The target is a DUF3846 domain-containing protein from Bacillota, possibly a single domain of it. The site lies mostly on its strands, where an aromatic patch adjoins a largely acidic surface.

Target sequence: MNVVYVKIHSDLRKEGQIYQVSDEVEQEVEIFADGKVCLHAISHEGLPCWEEEKEVEPDVALEMLAKIATYLENPRTFQVDHVGQWQLNAKYEDGSTKEVKGPMIGKVMADNVDLTAYLREKLPFMSLGIFDQTDSL

The starting binder is an antibody Fv: VH: EVTLKESGPALVKPTQTLTLTCTFSGFSLDTSGGRFGWIRQPPGKALEWLANIWSSGNKFYNPSLKNRLTISKDTSKNQVVLTMTNMDPVDTATYYCARERYRGIDVWGQGTMVTVSS VL: DIQMTQSPSSLSASVGDRVTITCLASEDIFDILAWYQQKPGKAPKLLIYAASSLYSGVPSRFSGSGSGTDYTLTISSLQPEDFATYYCQQDFSSSYTFGGGTKVEIK

In silico complex, binder last:
């Protein structure tokens, strides 16, 4: 079953760090099958502080969604206390949905592909967290 | 500051082809992102989306009208063009040009009334 | 094709009233929903995007809420200039669809 839309929410906060109210501490990334991609940055106060919308080639969008669909066929889930969480919401072509949550630590794999590294490369945005903390944030 | 102006015939006979042109001012189709398109509204009725063309060139059509619609853009003239074939009296409507950015249609043209009658 | 069912089709209200308009999507649209206001003889105007984000210059008495398939536009204290027709629109798919509209009339 093909995935036609994905939203990934990432809590980028690090334990023990002090944040100012305007600090960007959460991200939402959206990928659409038609090539639309969006990034929403969320401030420490929980309010949206900026957003970007860009376009990629539809074949690139479909490749990203297909790799996420591979992960969703057999998602591994576990809980880790005291770290931020990510949440992946997917919509399939038949209108059905799936939600997976995980910690912002470790790797999220689609077969032998590190999805965080792959999506950071393919998406036209800087400083993406996705499923992992980044030292550039 | 950004404005859109529709141009085209006010009266069309049944079976004829309608061509509508949208001219953008204060905004460049060549260098700006976004989605550009057409929405119509029959007198006293709801809004109906017709077609979009994206800054990338990708095109999308209302599935119920797909065989009758063609959308294109001419970035040198800063224009988006809609062609609708086989016009019928039920197609009588106000036709709006529109720009979408950041998940909403933030700029609308004033609309042009097209009447389809013998 | 994602269908948008808007209710009510019309309502009568007085200045100062709280007005609520509902929009139901035939499938999850992930908050990718906009609200428009249209006055007779005029083009629509964007009020709300992304279900709850207020467009620039829109008065704070307008608010949007909802998620999944169920969405609501609220006018907290109706003003004389708010008598108009309101439309919801899903912007999730490349094939946009509008709700049928809600006409807000003077009581």

Numbering is sequential along each chain. The structures and binding outcomes here are all predictions, with no measurements behind them.

At the start, VL covers the aromatic patch of target Tyr5 and Phe32, along with nearby target Lys91. VH takes the more acidic side: its Trp54 lies against target Asp34, Lys36 and Glu55, and its Arg35 and Arg103 form salt bridges with target Glu53 and Glu30, respectively. Each trial is compared with the parent sequence, meaning the best design so far.

Trial 1 combines VH S55N and VL F92L. VH Ser55 hydrogen-bonds to target Glu55, and VL Phe92 rests against target Tyr5, Phe32 and Lys91. Predicted binding is essentially unchanged, so the parent sequence stays. The asparagine holds Glu55 through a backbone hydrogen bond, while the leucine loses Phe32. New contacts from VL Asp28 to target Thr97 and VL Ile32 to target Tyr5 may compensate.

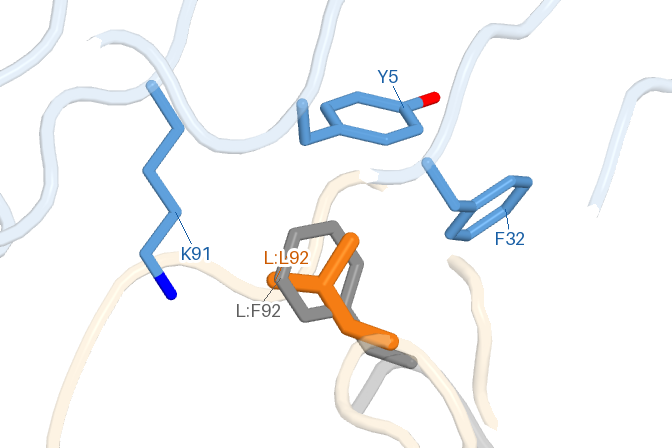
VL F92L is shown with the old side chain in gray, the new one in orange, and target Tyr5, Phe32 and Lys91 in blue. In every panel, a dashed line is a polar contact in that particular model; the text counts only contacts that most of the models share.

Trial 2 makes VH F36V and R101K. VH Phe36 has no lasting target contact, and VH Arg101 only grazes target Glu53. The pair is predicted to strengthen binding and is carried forward. Neither new residue adds a contact, but VH Tyr102 now meets target Cys38, and VH Arg103 lets go of target Glu30 and His40. The contacts do not explain the gain, though CDR-H3 may have settled differently.

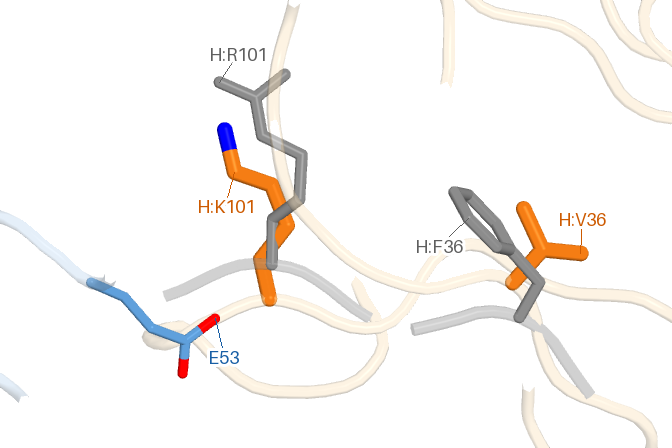
VH R101K and F36V are shown with target Glu53.

Trial 3 is VL F30L, replacing a CDR-L1 ring that lies against target Tyr5, Asn89, Lys91 and Thr97. This is predicted to weaken binding greatly and is dropped. No reliable pose emerges, but leucine is still hydrophobic, so the ring's size and flat face are probably what is missed.

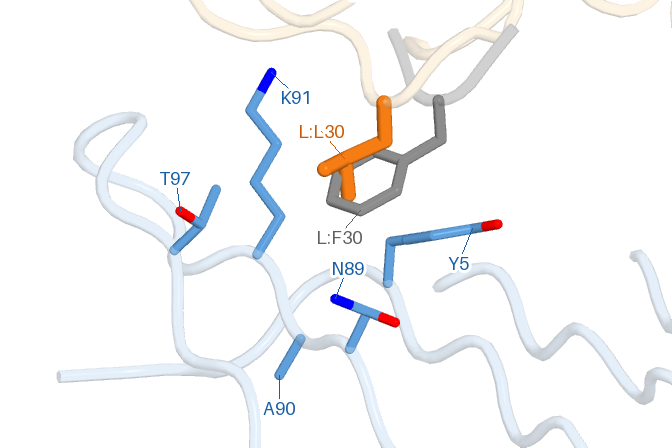
VL F30L appears among target Tyr5, Asn89, Lys91 and Thr97.

In trial 4, VL F30E and F92E replace rings that both touch target Tyr5 and Lys91, with VL Phe92 also reaching target Phe32. Binding is predicted to weaken sharply, and the parent sequence stands. The variant cannot be placed with confidence. Glutamate could in principle pair with the lysine, but lost packing and the cost of burying charge likely outweigh that.

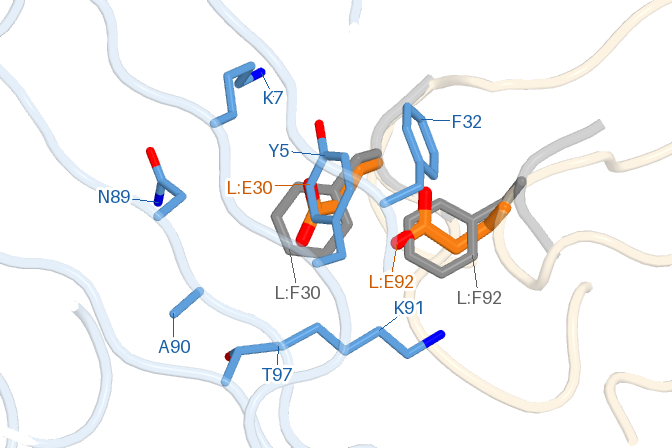
VL F30E and F92E are laid onto the parent sequence's pose near target Tyr5, Phe32 and Lys91.

Trial 5 pairs VH N58Y with VH Y102R. Asn58 in CDR-H2 skims target Glu55 and Pro58, while Tyr102 in CDR-H3 leans on target Cys38, Glu51 and Glu53. Together the edits are predicted to weaken binding severely, and neither is kept. Arginine might seem suited to those glutamates, but there is no dependable pose to inspect, and this trial cannot separate the edits.

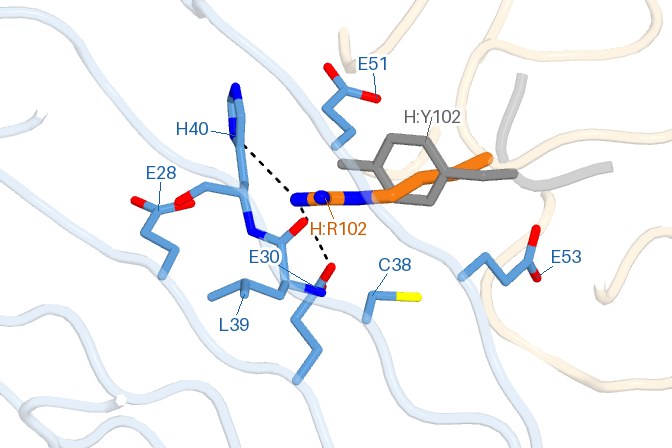
VH Y102R is drawn with target residues including Cys38, Glu51 and Glu53.

Trial 6 brings together VH F60Y and VL F30L. VH Phe60 in CDR-H2 touches target Asp34, and VL Phe30 sits against target Tyr5, Asn89, Lys91 and Thr97. The prediction is much weaker binding, so both are discarded. The pose is uncertain. Since VL F30L alone suffices for a large loss, we learn little about the added hydroxyl on VH.

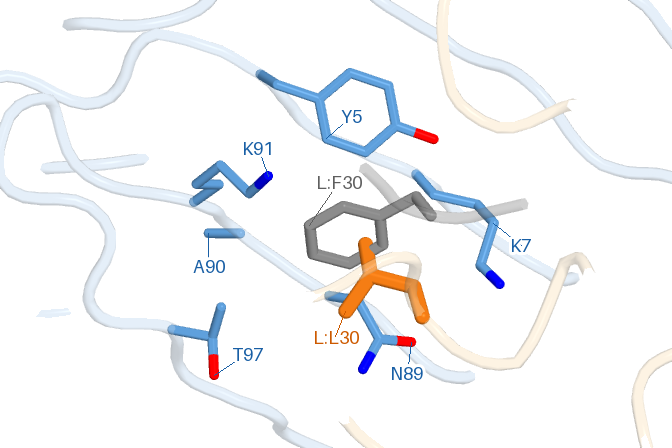
VL F30L is viewed with target Tyr5, Lys7, Asn89, Lys91 and Thr97.

Trial 7 introduces VH R35E and N58R. Arg35 in CDR-H1 pairs with target Glu53 but lies near the positive target Lys36; VH Asn58 lightly touches target Glu55 and Pro58. Binding is predicted to stay about level, leaving the parent sequence in place. The glutamate now pairs with Lys36 and sits near Glu53, apparently trading one attraction and repulsion for another. The new arginine hydrogen-bonds to the backbone of target Asp34 and rests on Pro58, while VH Tyr102 loses target Cys38.

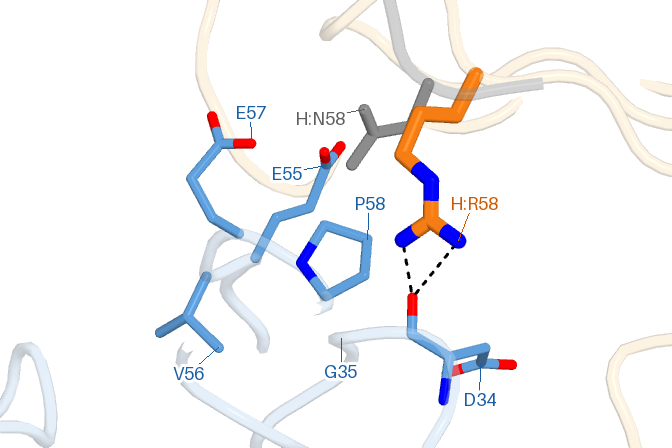
VH N58R is shown with target Asp34, Glu55, Glu57 and Pro58.

Trial 8 tests VH N58D with VL I32L. The asparagine sits at the fringe of target Glu55 and Pro58, and the CDR-L1 isoleucine contacts target Tyr5 and Phe32. These edits are predicted to weaken binding greatly and are set aside. No convincing pose results. An added negative charge near target Glu55 could be responsible, as could altered branching against the aromatic patch.

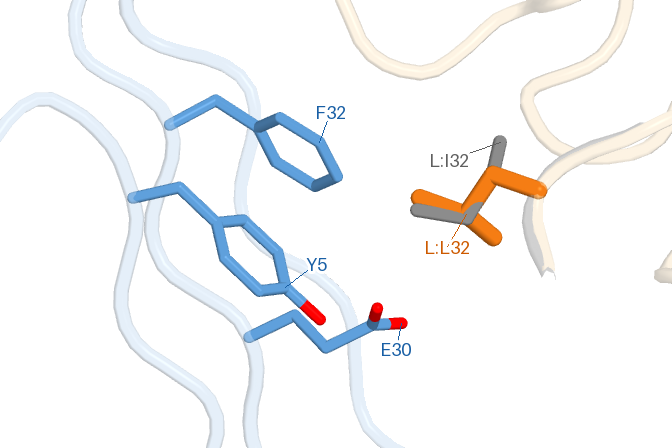
VL I32L is overlaid on the parent sequence's pose beside target Tyr5, Glu30 and Phe32.

Trial 9 takes VH N58Y alone, again replacing that glancing contact with target Glu55 and Pro58. It is predicted to weaken binding and is not kept. The tyrosine does hydrogen-bond to target Glu57 and lie against Pro58, so its contacts do not account for the loss. The drop is smaller than in trial 5, suggesting that VH Y102R contributes in that combination.

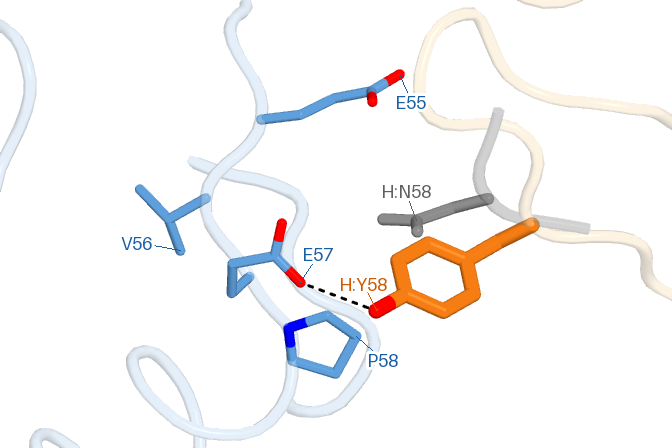
VH N58Y appears beside target Glu55, Val56, Glu57 and Pro58.

Trial 10 changes CDR-L3 with VL D91Y and F92I. VL Asp91 has a backbone hydrogen bond to target Lys36, and VL Phe92 touches target Tyr5, Phe32 and Lys91. Binding is predicted to strengthen, and both edits join the parent sequence. The tyrosine only brushes Phe32 and Lys36, while the isoleucine keeps Tyr5 and Phe32. Elsewhere, VH Arg35 gains a salt bridge to target Glu55 as VH Ser56 loses its hydrogen bond there; VH Asn58 settles on target Pro58, and VL Glu27 on target Gly95. The benefit may come from a small shift across the interface, and neither edit can be credited alone.

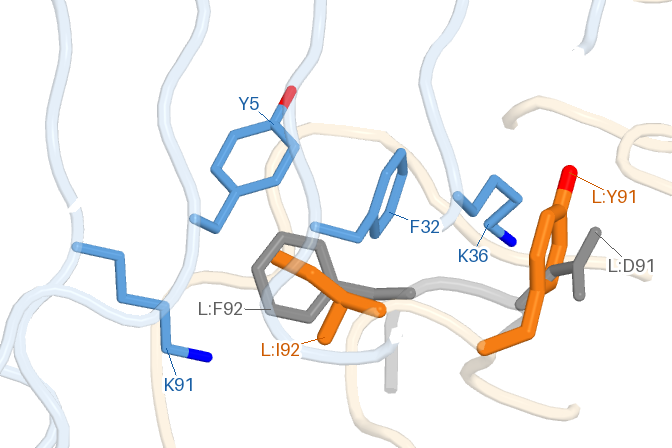
VL F92I and D91Y are shown with target Tyr5, Phe32, Lys36 and Lys91.

Trial 11 is VL I32H, at the residue resting against target Tyr5 and Phe32. This edit is predicted to strengthen binding greatly and is carried forward. Histidine preserves that packing and adds a hydrogen bond to target Glu30. A polar ring probably suits this boundary between aromatic and acidic surfaces. Meanwhile, VH Ser56 regains target Glu55, and contacts lapse between VH Arg35 and target Glu55, VH Trp54 and target Gly35, and VH Asn58 and target Pro58.

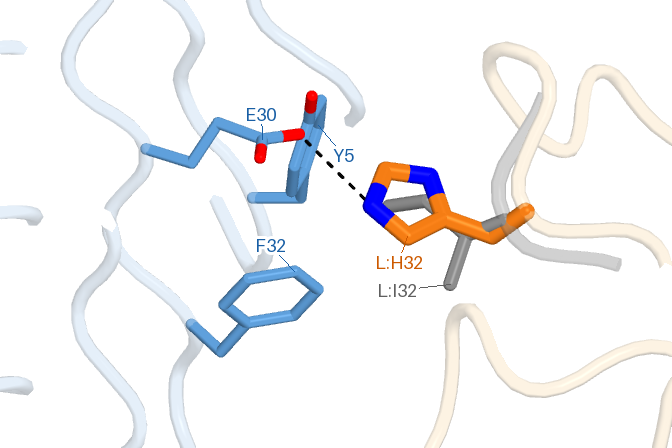
VL I32H is drawn with target Tyr5, Glu30 and Phe32.

Trial 12 combines VH R103I and VL F30E. VH Arg103 by now forms a salt bridge with target Glu51, and VL Phe30 still covers target Tyr5, Asn89, Lys91 and Thr97. A large weakening of binding is predicted, so the parent sequence is retained. There is no trustworthy pose. Losing the ring could be enough, though the missing salt bridge may add to the cost.

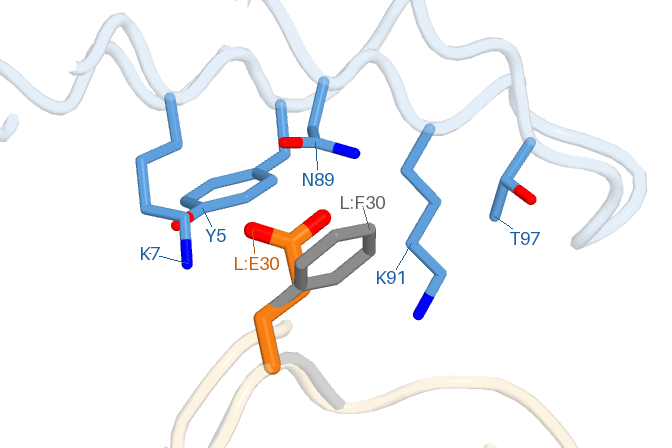
VL F30E is superimposed on the parent sequence's pose near target Tyr5, Asn89, Lys91 and Thr97.

Trial 13 makes VH R35L and S55T. The arginine pairs with target Glu53 close to target Lys36, and the serine hydrogen-bonds to target Glu55. The combination is predicted to weaken binding sharply and is dropped. With the pose unresolved, the reasons are tentative: leucine can pair with neither charged neighbour, and threonine's extra methyl may crowd the loop around Glu55.

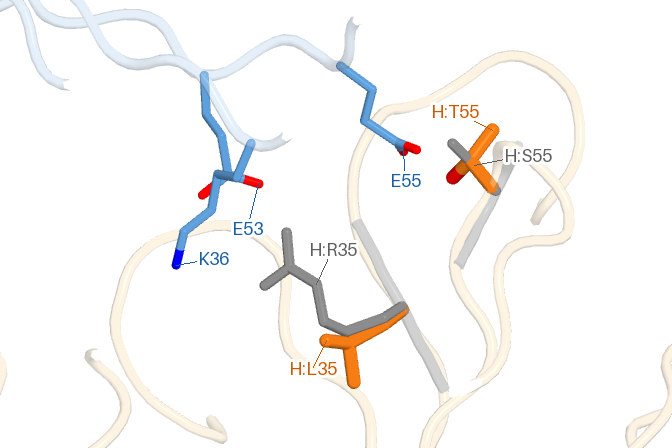
VH R35L and S55T are laid onto the parent sequence's pose with target Lys36, Glu53 and Glu55.

In trial 14, VH Y102R accompanies VL Y91N. The VH tyrosine lies along target Glu51 and Glu53, whereas the VL tyrosine scarcely reaches target Lys36. Predicted binding hardly moves, and the parent sequence stays. The arginine forms a salt bridge with Glu51, plausibly making up for the ring's packing in this setting, and the asparagine remains marginal to Lys36.

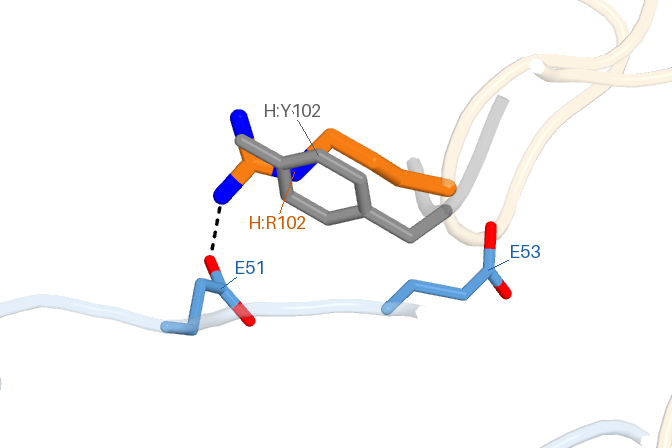
VH Y102R is shown beside target Glu51 and Glu53.

Trial 15 pairs VH G34I with VL F30I. The CDR-H1 glycine just grazes target Glu55, and the phenylalanine spans target Tyr5, Asn89, Lys91 and Thr97. Binding is predicted to weaken greatly, and neither edit is kept. VH Ile34 still only grazes Glu55, while VL Ile30 retains Tyr5 alone. That shrunken footprint is the likely cause, although replacing glycine could also strain the VH loop.

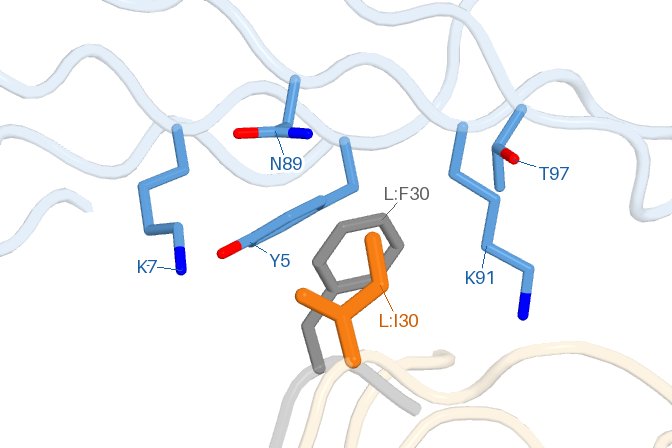
VL F30I appears with target Tyr5, Lys7, Asn89, Lys91 and Thr97.

The best design overall comes from trial 11 and is predicted to bind far more strongly than the start. It carries VH F36V and R101K with VL I32H, D91Y and F92I.

Its sequence is: VH: EVTLKESGPALVKPTQTLTLTCTFSGFSLDTSGGRVGWIRQPPGKALEWLANIWSSGNKFYNPSLKNRLTISKDTSKNQVVLTMTNMDPVDTATYYCAREKYRGIDVWGQGTMVTVSS VL: DIQMTQSPSSLSASVGDRVTITCLASEDIFDHLAWYQQKPGKAPKLLIYAASSLYSGVPSRFSGSGSGTDYTLTISSLQPEDFATYYCQQYISSSYTFGGGTKVEIK

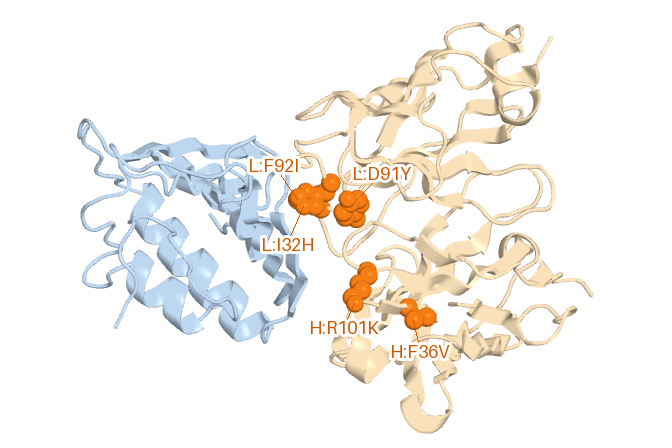
The whole final complex has the target in pale blue, the binder in pale orange, and side chains that differ from the start as orange spheres.

For this target, the predictions most clearly favor rings in CDR-L1: VL Phe30 against target Tyr5, Asn89, Lys91 and Thr97, and VL His32 covering target Tyr5 and Phe32 while hydrogen-bonding to target Glu30. A hydrophobic residue at VL position 92, not necessarily aromatic, completes the patch, and VL Glu27 pairs with target Lys91.

On the acidic side, the favored design sets VH Trp54 and Phe60 against target Asp34 and offers the small hydroxyl side chains of VH Ser55 and Ser56 to target Glu55. VH Arg35 and Arg103 pair with target Glu53 and Glu51, though none of these VH residues is tested alone. In particular combinations, glutamate is tolerated at VH position 35 and arginine at VH position 102.

The predictions argue against aliphatic or acidic replacements for VL Phe30 and against tyrosine at VH position 58. They also disfavor VH R35L with S55T, and VH N58D with VL I32L. Overall, they favor close packing on the target's aromatic patch, with polar partners for the charges around it.